Client: The target is the thiol:disulfide interchange protein DsbD N-terminal domain-containing protein from Oceanospirillum: MNLKHSFSLLTFLIMTTLSLSAKAGFFDQKPDGFGSASADGFLPVEQAFQLEGSLKGTTLTLTWRIEPEHYLYRSRFKVLPVLPENADLTIIEIPRGEQVVDEFQGDVEILRHKAVLSYQFSMPAKMLKQGAVIEVTFQGCAEAGLCYPPHTQQLNLVQNAR

The starting binder is a nanobody: EVQLAESGGGLVEPGGSLRLSCAASGRISDMLAMGWGRQAPGKQRELVATILSSGLIIYVDSVKGRFTISRDNAKNTVYLQMNSLKPEDTAVYYCNARERGGGEKVKNSWGQGTQVTVSS

Here is the predicted structure of the unmutated complex.
Amino acid sequence: MNLKHSFSLLTFLIMTTLSLSAKAGFFDQKPDGFGSASADGFLPVEQAFQLEGSLKGTTLTLTWRIEPEHYLYRSRFKVLPVLPENADLTIIEIPRGEQVVDEFQGDVEILRHKAVLSYQFSMPAKMLKQGAVIEVTFQGCAEAGLCYPPHTQQLNLVQNAR
Amino acid sequence: EVQLAESGGGLVEPGGSLRLSCAASGRISDMLAMGWGRQAPGKQRELVATILSSGLIIYVDSVKGRFTISRDNAKNTVYLQMNSLKPEDTAVYYCNARERGGGEKVKNSWGQGTQVTVSS
Repeated sequence: MNLKHSFSLLTFLIMTTLSLSAKAGFFDQKPDGFGSASADGFLPVEQAFQLEGSLKGTTLTLTWRIEPEHYLYRSRFKVLPVLPENADLTIIEIPRGEQVVDEFQGDVEILRHKAVLSYQFSMPAKMLKQGAVIEVTFQGCAEAGLCYPPHTQQLNLVQNAR
Repeated sequence: EVQLAESGGGLVEPGGSLRLSCAASGRISDMLAMGWGRQAPGKQRELVATILSSGLIIYVDSVKGRFTISRDNAKNTVYLQMNSLKPEDTAVYYCNARERGGGEKVKNSWGQGTQVTVSS
């Protein structure tokens, strides 16, 4: 019996395996792999609501750039001063927004396009020479029908940390 | 409120090393931050190393490159590896936990401390 034909079958199977990695996916299979990256069709929360923080002296400024057809709830901001030790914050300003009826929360005040919040550290500027760390919580929605869960983000306002 | 228990202090010669451990009674992955402070004789206690819940690590300049903070969330334990120790590192070292308190405030918890003495 010719055992040489067994090697030909193994070579053919190896080529078939390599062809599978090339994804011959236009054979009529369900397109599960084609749309997997955008299954929900909504921006990631940090892309929809792009937060930046700055510290100048004792003044903390938080700026969100809010994508078109997205908004933030004015009432859902929370800011915790993590560092320095014993830091405390006083609100300088949270901007007024638009009064709307939201199908999820009813009567709410929302912010669109840009939100700039200002806080003051209740400590001498020398205590902030190495910067600060804060934890920020916010919540917003896409007008197309998704309200994001509350999102929490730590901001390091320290240059060259580590 | 979390309970913190430090260990690993001792007497060491200049240039030596020590590893401090801190066992926490709660889940350290839920904290805002874990850290190590120290209080030298005649000085106020100061944080020297902090590891944030995000994984970001912050050191004061006097220990950068010599001290390494790390954590094991499964064991609820935080470590401080101290290398190239100097006499000015002599202090009581305290574990620190920062928790979310009510009303947008941070609750600090401190351990009882462990003595580190660096002398020739």

Consultant: All the structures and binding effects here are inferred by computation, not measured.

Client: Numbering sequentially along each chain, what would you expect from Y59->V in the binder?

Consultant: Expect roughly unchanged binding. Neither tyrosine nor valine keeps a steady hold on the target from this CDR2 position. The binder's S54 loses a hydrogen bond to the target's Q154, apparently at little cost. The starting design stays.

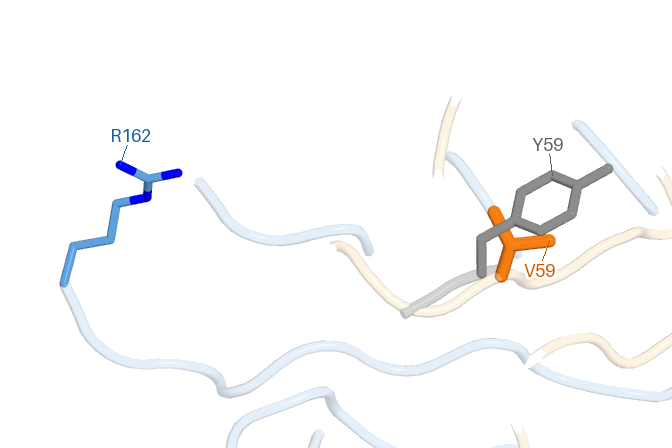
Y59->V near the target's R162, with the old side chain gray, the new one orange and target residues blue. In every panel, a dashed line is a polar contact in that particular model; the discussion ignores those that don't recur across predictions.

Client: If I58->A is made, does binding suffer?

Consultant: Yes, predicted binding suffers badly. I58 in CDR2 only grazes the target's L83, V133 and N156, yet the alanine variant has no reliable bound arrangement. Isoleucine may shelter a nonpolar patch that alanine is too small to cover.

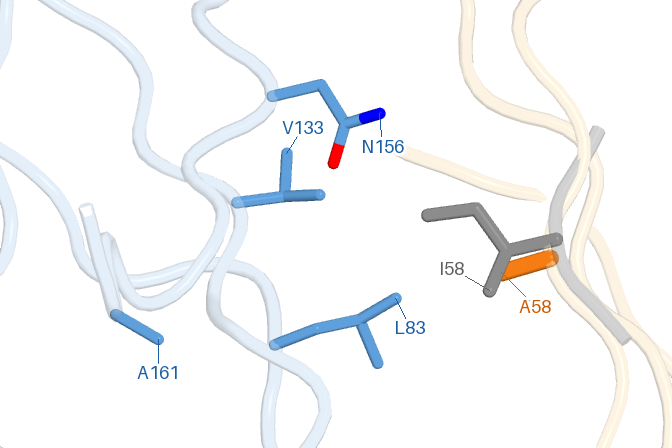
I58->A with the target's L83, V133, N156 and A161.

Client: Does S53->L undermine what the starting design does well?

Consultant: Yes, it is predicted to undermine it severely. S53 in CDR2 hydrogen-bonds to the target's Q154, and with leucine no convincing complex emerges. A small polar side chain probably fits here better than a bulky, greasy one.

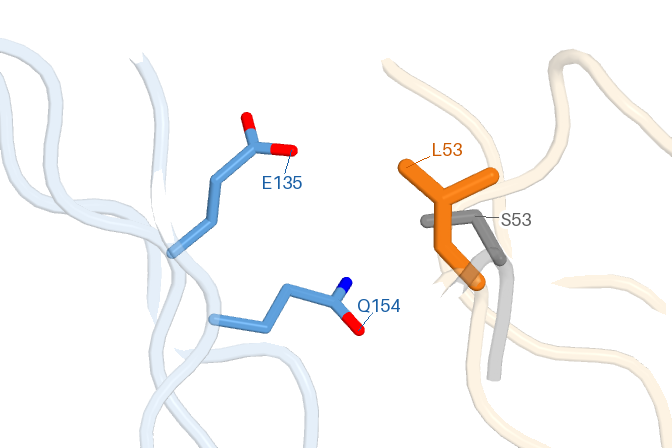
S53->L beside the target's E135 and Q154.

Client: Could S54->I boost binding?

Consultant: No, it likely reduces it. S54 in CDR2 hydrogen-bonds to the target's Q154 through both backbone and side chain. Isoleucine merely rests against that glutamine, which seems a poor trade.

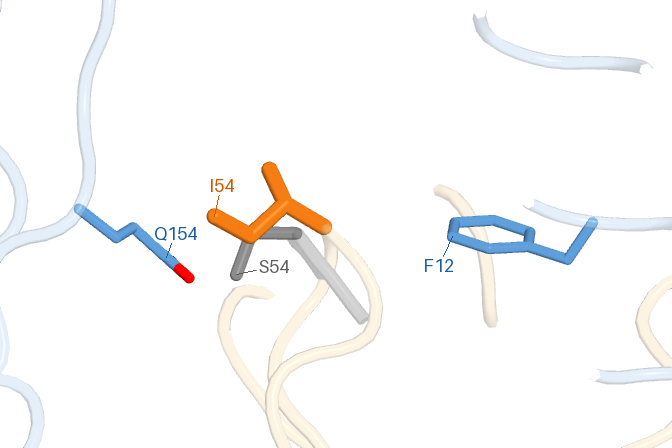
S54->I with the target's F12 and Q154, the old binder overlaid on the new pose.

Client: Is the effect of L52->T on affinity positive, negative or null?

Consultant: Positive, by prediction. This CDR2 position gives up leucine's packing against the target's V133 for a threonine hydrogen bond to Q154. Meanwhile, the binder's I58 settles onto the target's L83 and V133, and framework residue L47 meets the target's E85, though the binder's R98 stops packing against V82 opposite. The smaller residue may both satisfy the glutamine and let its neighbors close in. This variant becomes the best design so far, and L52->T carries forward.

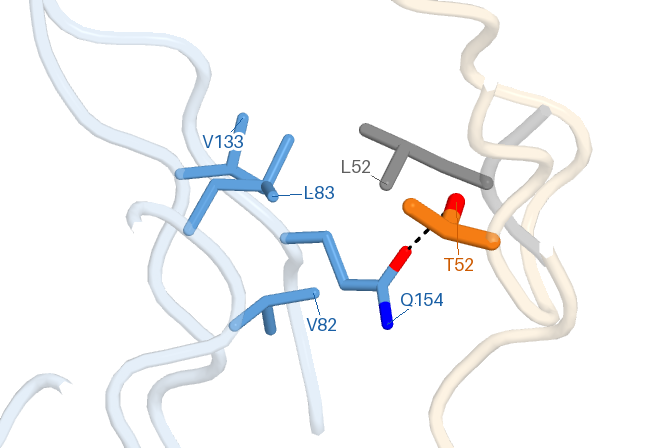
L52->T among the target's V82, L83, V133 and Q154.

Client: With T52 in the binder, what would you expect from S53->L?

Consultant: Expect weaker binding. Serine's hydrogen bond to the target's Q154 gives way to a backbone one. The binder's R98 regains packing against the target's V82, but I58 comes off the target's L83 and V133. Leucine's bulk may keep CDR2 from seating closely.

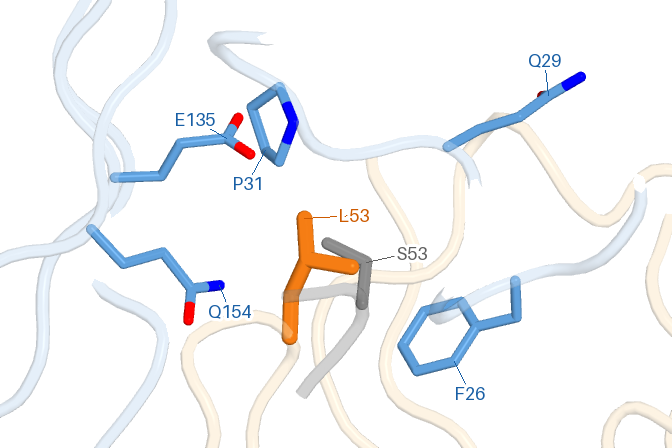
S53->L with the target's F26, Q29, P31, E135 and Q154.

Client: Would binding suffer with M31->I?

Consultant: Yes, it is expected to suffer. M31 in CDR1 has no lasting contact, whereas isoleucine meets the target's F26. The binder shifts, bringing its A24 against the target's F27 and its M34 against both phenylalanines, while its I58 leaves the target's L83 and V133. The new hydrophobic contacts apparently fail to repay that move.

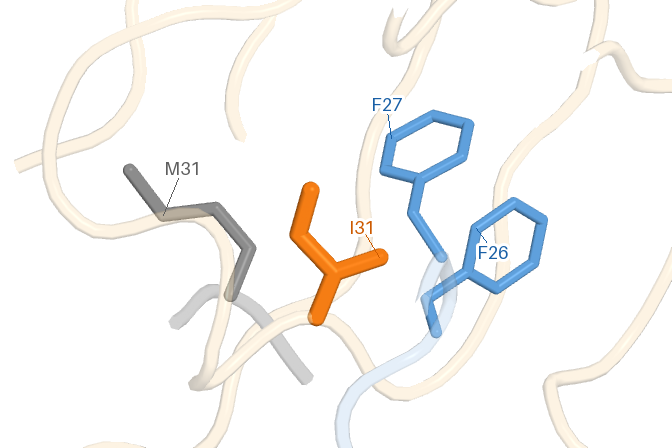
M31->I beside the target's F26 and F27.

Client: Does R98->L undermine the best design so far?

Consultant: Yes, modelled binding weakens. R98 in CDR3 hydrogen-bonds to the backbone of the target's V82, while leucine can only lean on that residue. The binder's I58 and V106 also lose their packing against the target's V133 and P81, respectively. The site may prefer a polar or charged tip.

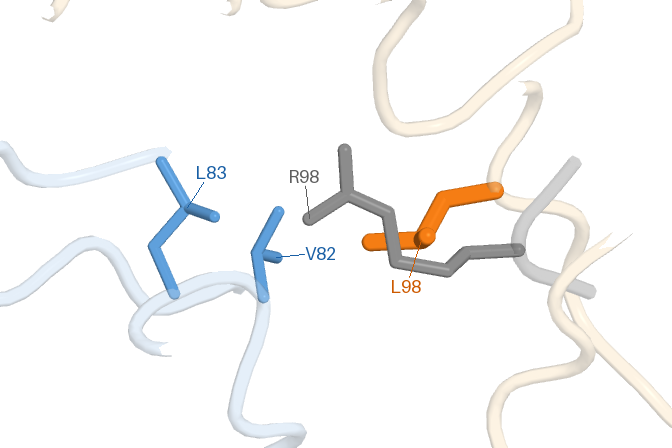
R98->L next to the target's V82 and L83.

Client: Could L56->Q strengthen binding?

Consultant: No, it likely weakens it. Either side chain at this CDR2 position lies against the target's N156, so the differences are elsewhere. The binder's T52 gains packing against the target's V133, but I58 loses its hold on that residue and L83, and the binder's K105 loses a salt bridge to the target's D88. Nonpolar leucine may position the loop better.

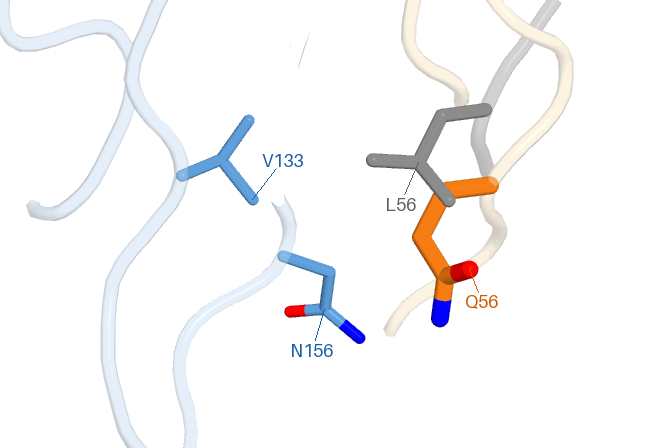
L56->Q with the target's V133 and N156.

Client: Is I58->N positive, negative or null for affinity?

Consultant: Negative, as computed. Isoleucine nestles against the target's L83 and V133, and asparagine keeps no stable contact. As with alanine, the likely problem is losing a sizable hydrophobic partner for that patch.

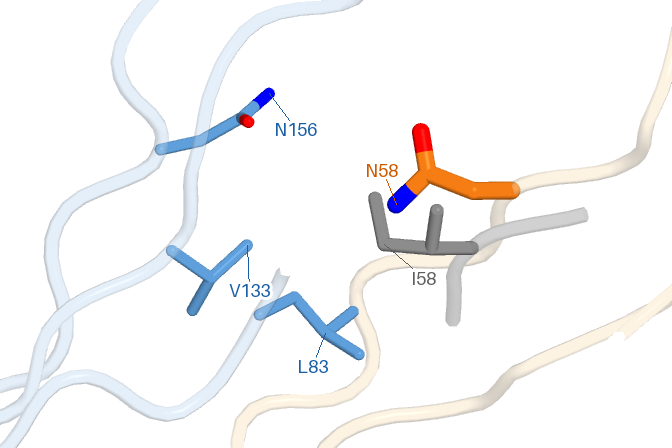
I58->N near the target's L83, V133 and N156.

Client: What should I expect from N108->Y?

Consultant: Expect weaker binding. N108 in CDR3 just brushes the target's N86. Tyrosine hydrogen-bonds to the target's backbone at V82 and N86 and lies against E85, while the binder's R98 loses its own bond to V82. The interface looks richer, so the contacts alone don't explain the decline.

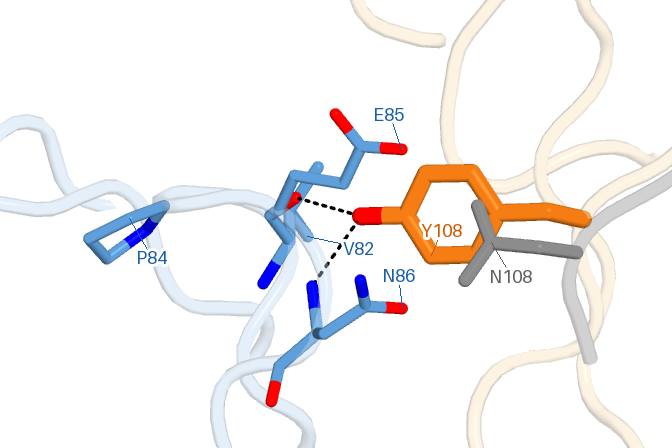
N108->Y among the target's V82, P84, E85 and N86.

Client: If V106->D is made, does binding suffer?

Consultant: Yes, heavily, according to the prediction. V106 in CDR3 sits against the target's L80 and P81, and the aspartate variant cannot be placed with confidence. Pressing a charge onto that nonpolar surface is probably costly.

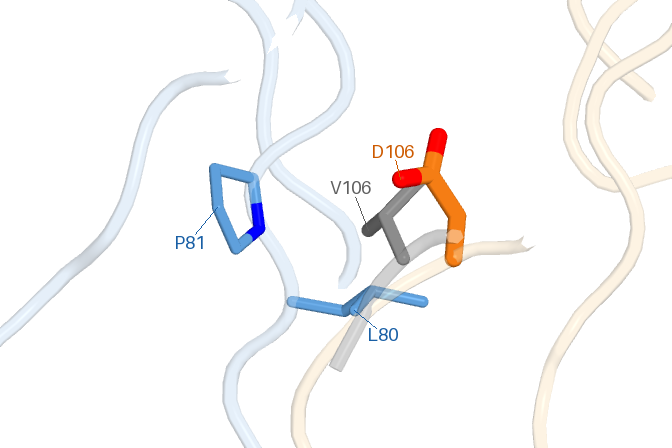
V106->D beside the target's L80 and P81.

Client: Does L56->N undermine what the binder already does well?

Consultant: Yes, predicted binding falls sharply. Like leucine, asparagine lies against the target's N156, although the binder's I58 slips off the target's V133. Both amides fare worse here, suggesting a preference for nonpolar bulk, but the contacts don't account for this larger drop.

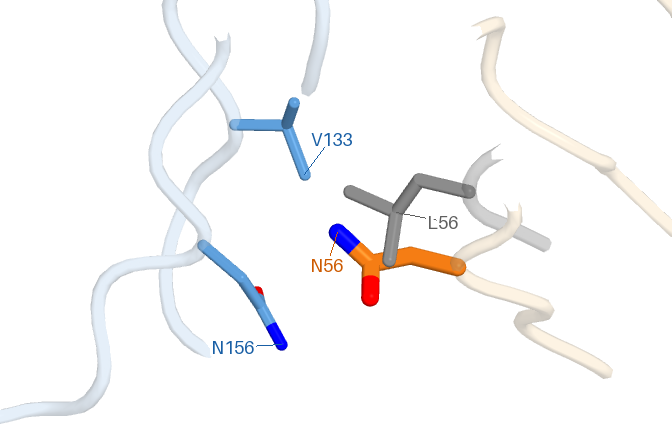
L56->N with the target's V133 and N156.

Client: Could L32->R boost affinity?

Consultant: No, it likely reduces it greatly. L32 in CDR1 tucks against the target's L80 and E135, and with arginine no dependable pose appears. A nearby glutamate might seem inviting, but the space may not accommodate a long, charged side chain.

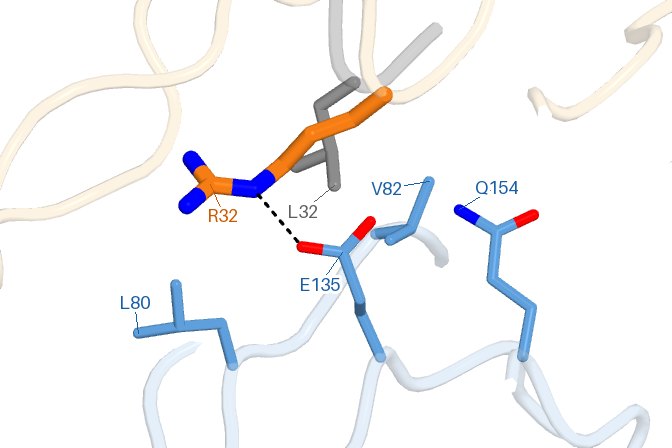
L32->R among the target's L80, V82, E135 and Q154.

Client: Is the effect of R98->K positive, negative or null?

Consultant: The predicted effect is positive. Lysine gives up arginine's hydrogen bond to the target's V82 backbone and only skims V82, L83 and E85. The binder's E104 gains a hydrogen bond to the target's V79 backbone, while V106 loses its packing against the target's P81. Lysine keeps the charge that leucine lacks, and its slimmer tip may let CDR3 settle differently, though the contacts leave the cause uncertain. This variant is now the best design so far, carrying L52->T/R98->K.

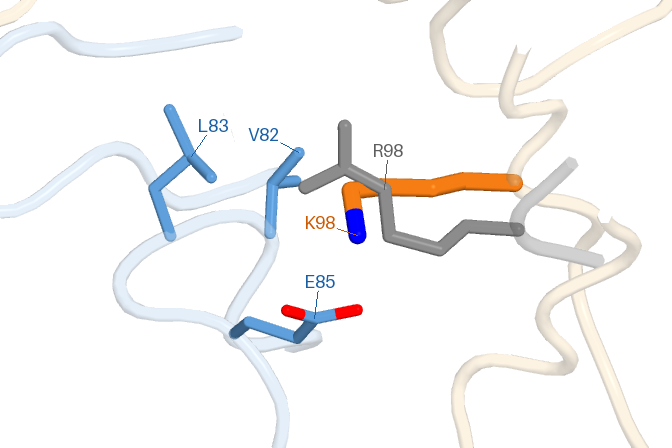
R98->K near the target's V82, L83 and E85.

Client: What would you expect from adding A33->V?

Consultant: Expect much weaker binding. Both alanine and valine at this CDR1 position hardly reach the target's V82. The binder's K98 and V106 gain packing against the target's L83 and L80, respectively. However, its L47 and T50 part from the target's E85 and L83, and its S54 loses the backbone hydrogen bond to the target's Q154. The extra bulk may nudge surrounding residues out of place.

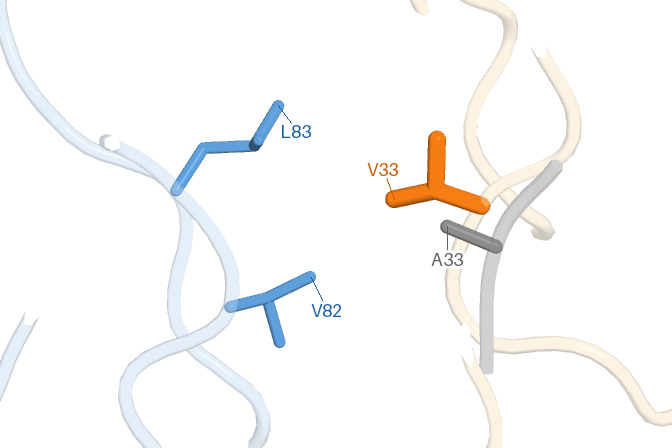
A33->V beside the target's V82 and L83.

Client: Which design is best overall?

Consultant: The one with L52->T/R98->K, which is predicted to bind far better than the start, with moderate confidence in its interface. Its sequence is: EVQLAESGGGLVEPGGSLRLSCAASGRISDMLAMGWGRQAPGKQRELVATITSSGLIIYVDSVKGRFTISRDNAKNTVYLQMNSLKPEDTAVYYCNAKERGGGEKVKNSWGQGTQVTVSS

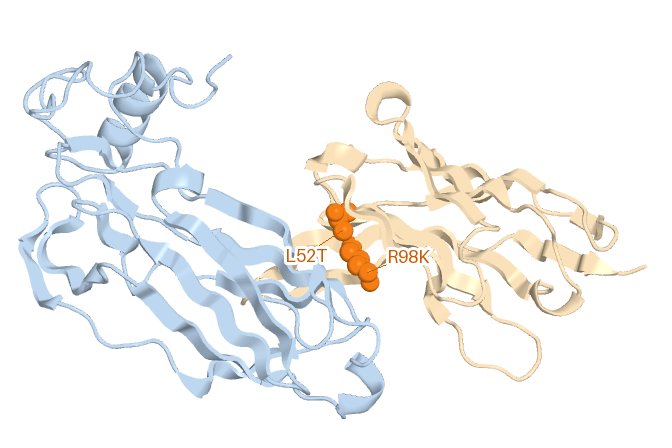
The whole final complex, with the target pale blue, the binder pale orange and the side chains from L52->T/R98->K as orange spheres.

Client: So what does this target want from a binder?

Consultant: The predictions favor small hydrogen-bonding side chains around the target's Q154, supplied by the binder's T52, S53 and S54 and joined by a backbone bond from L32. They also favor aliphatic packing on the target's strands: the binder's L32 against V82 and E135, its I58 against L83 and V133, and its L56 along Q154, L155 and N156. The binder's T50 and L47 extend that packing at the target's L83 and E85.

In CDR3, the favored design has salt bridges from R100 and K105 to the target's E135 and D88, while E104 meets the target's K78 and V79 backbone, although no mutation tests those binder positions. Lysine is preferred at binder position 98, ahead of arginine and then leucine.

On the binder, the predictions argue against extra bulk at 33, 53 and 54, amides at 56 and 58, alanine at 58, arginine at 32 and aspartate at 106. They also disfavor isoleucine at 31 and tyrosine at 108, where new contacts arrive at the expense of existing ones.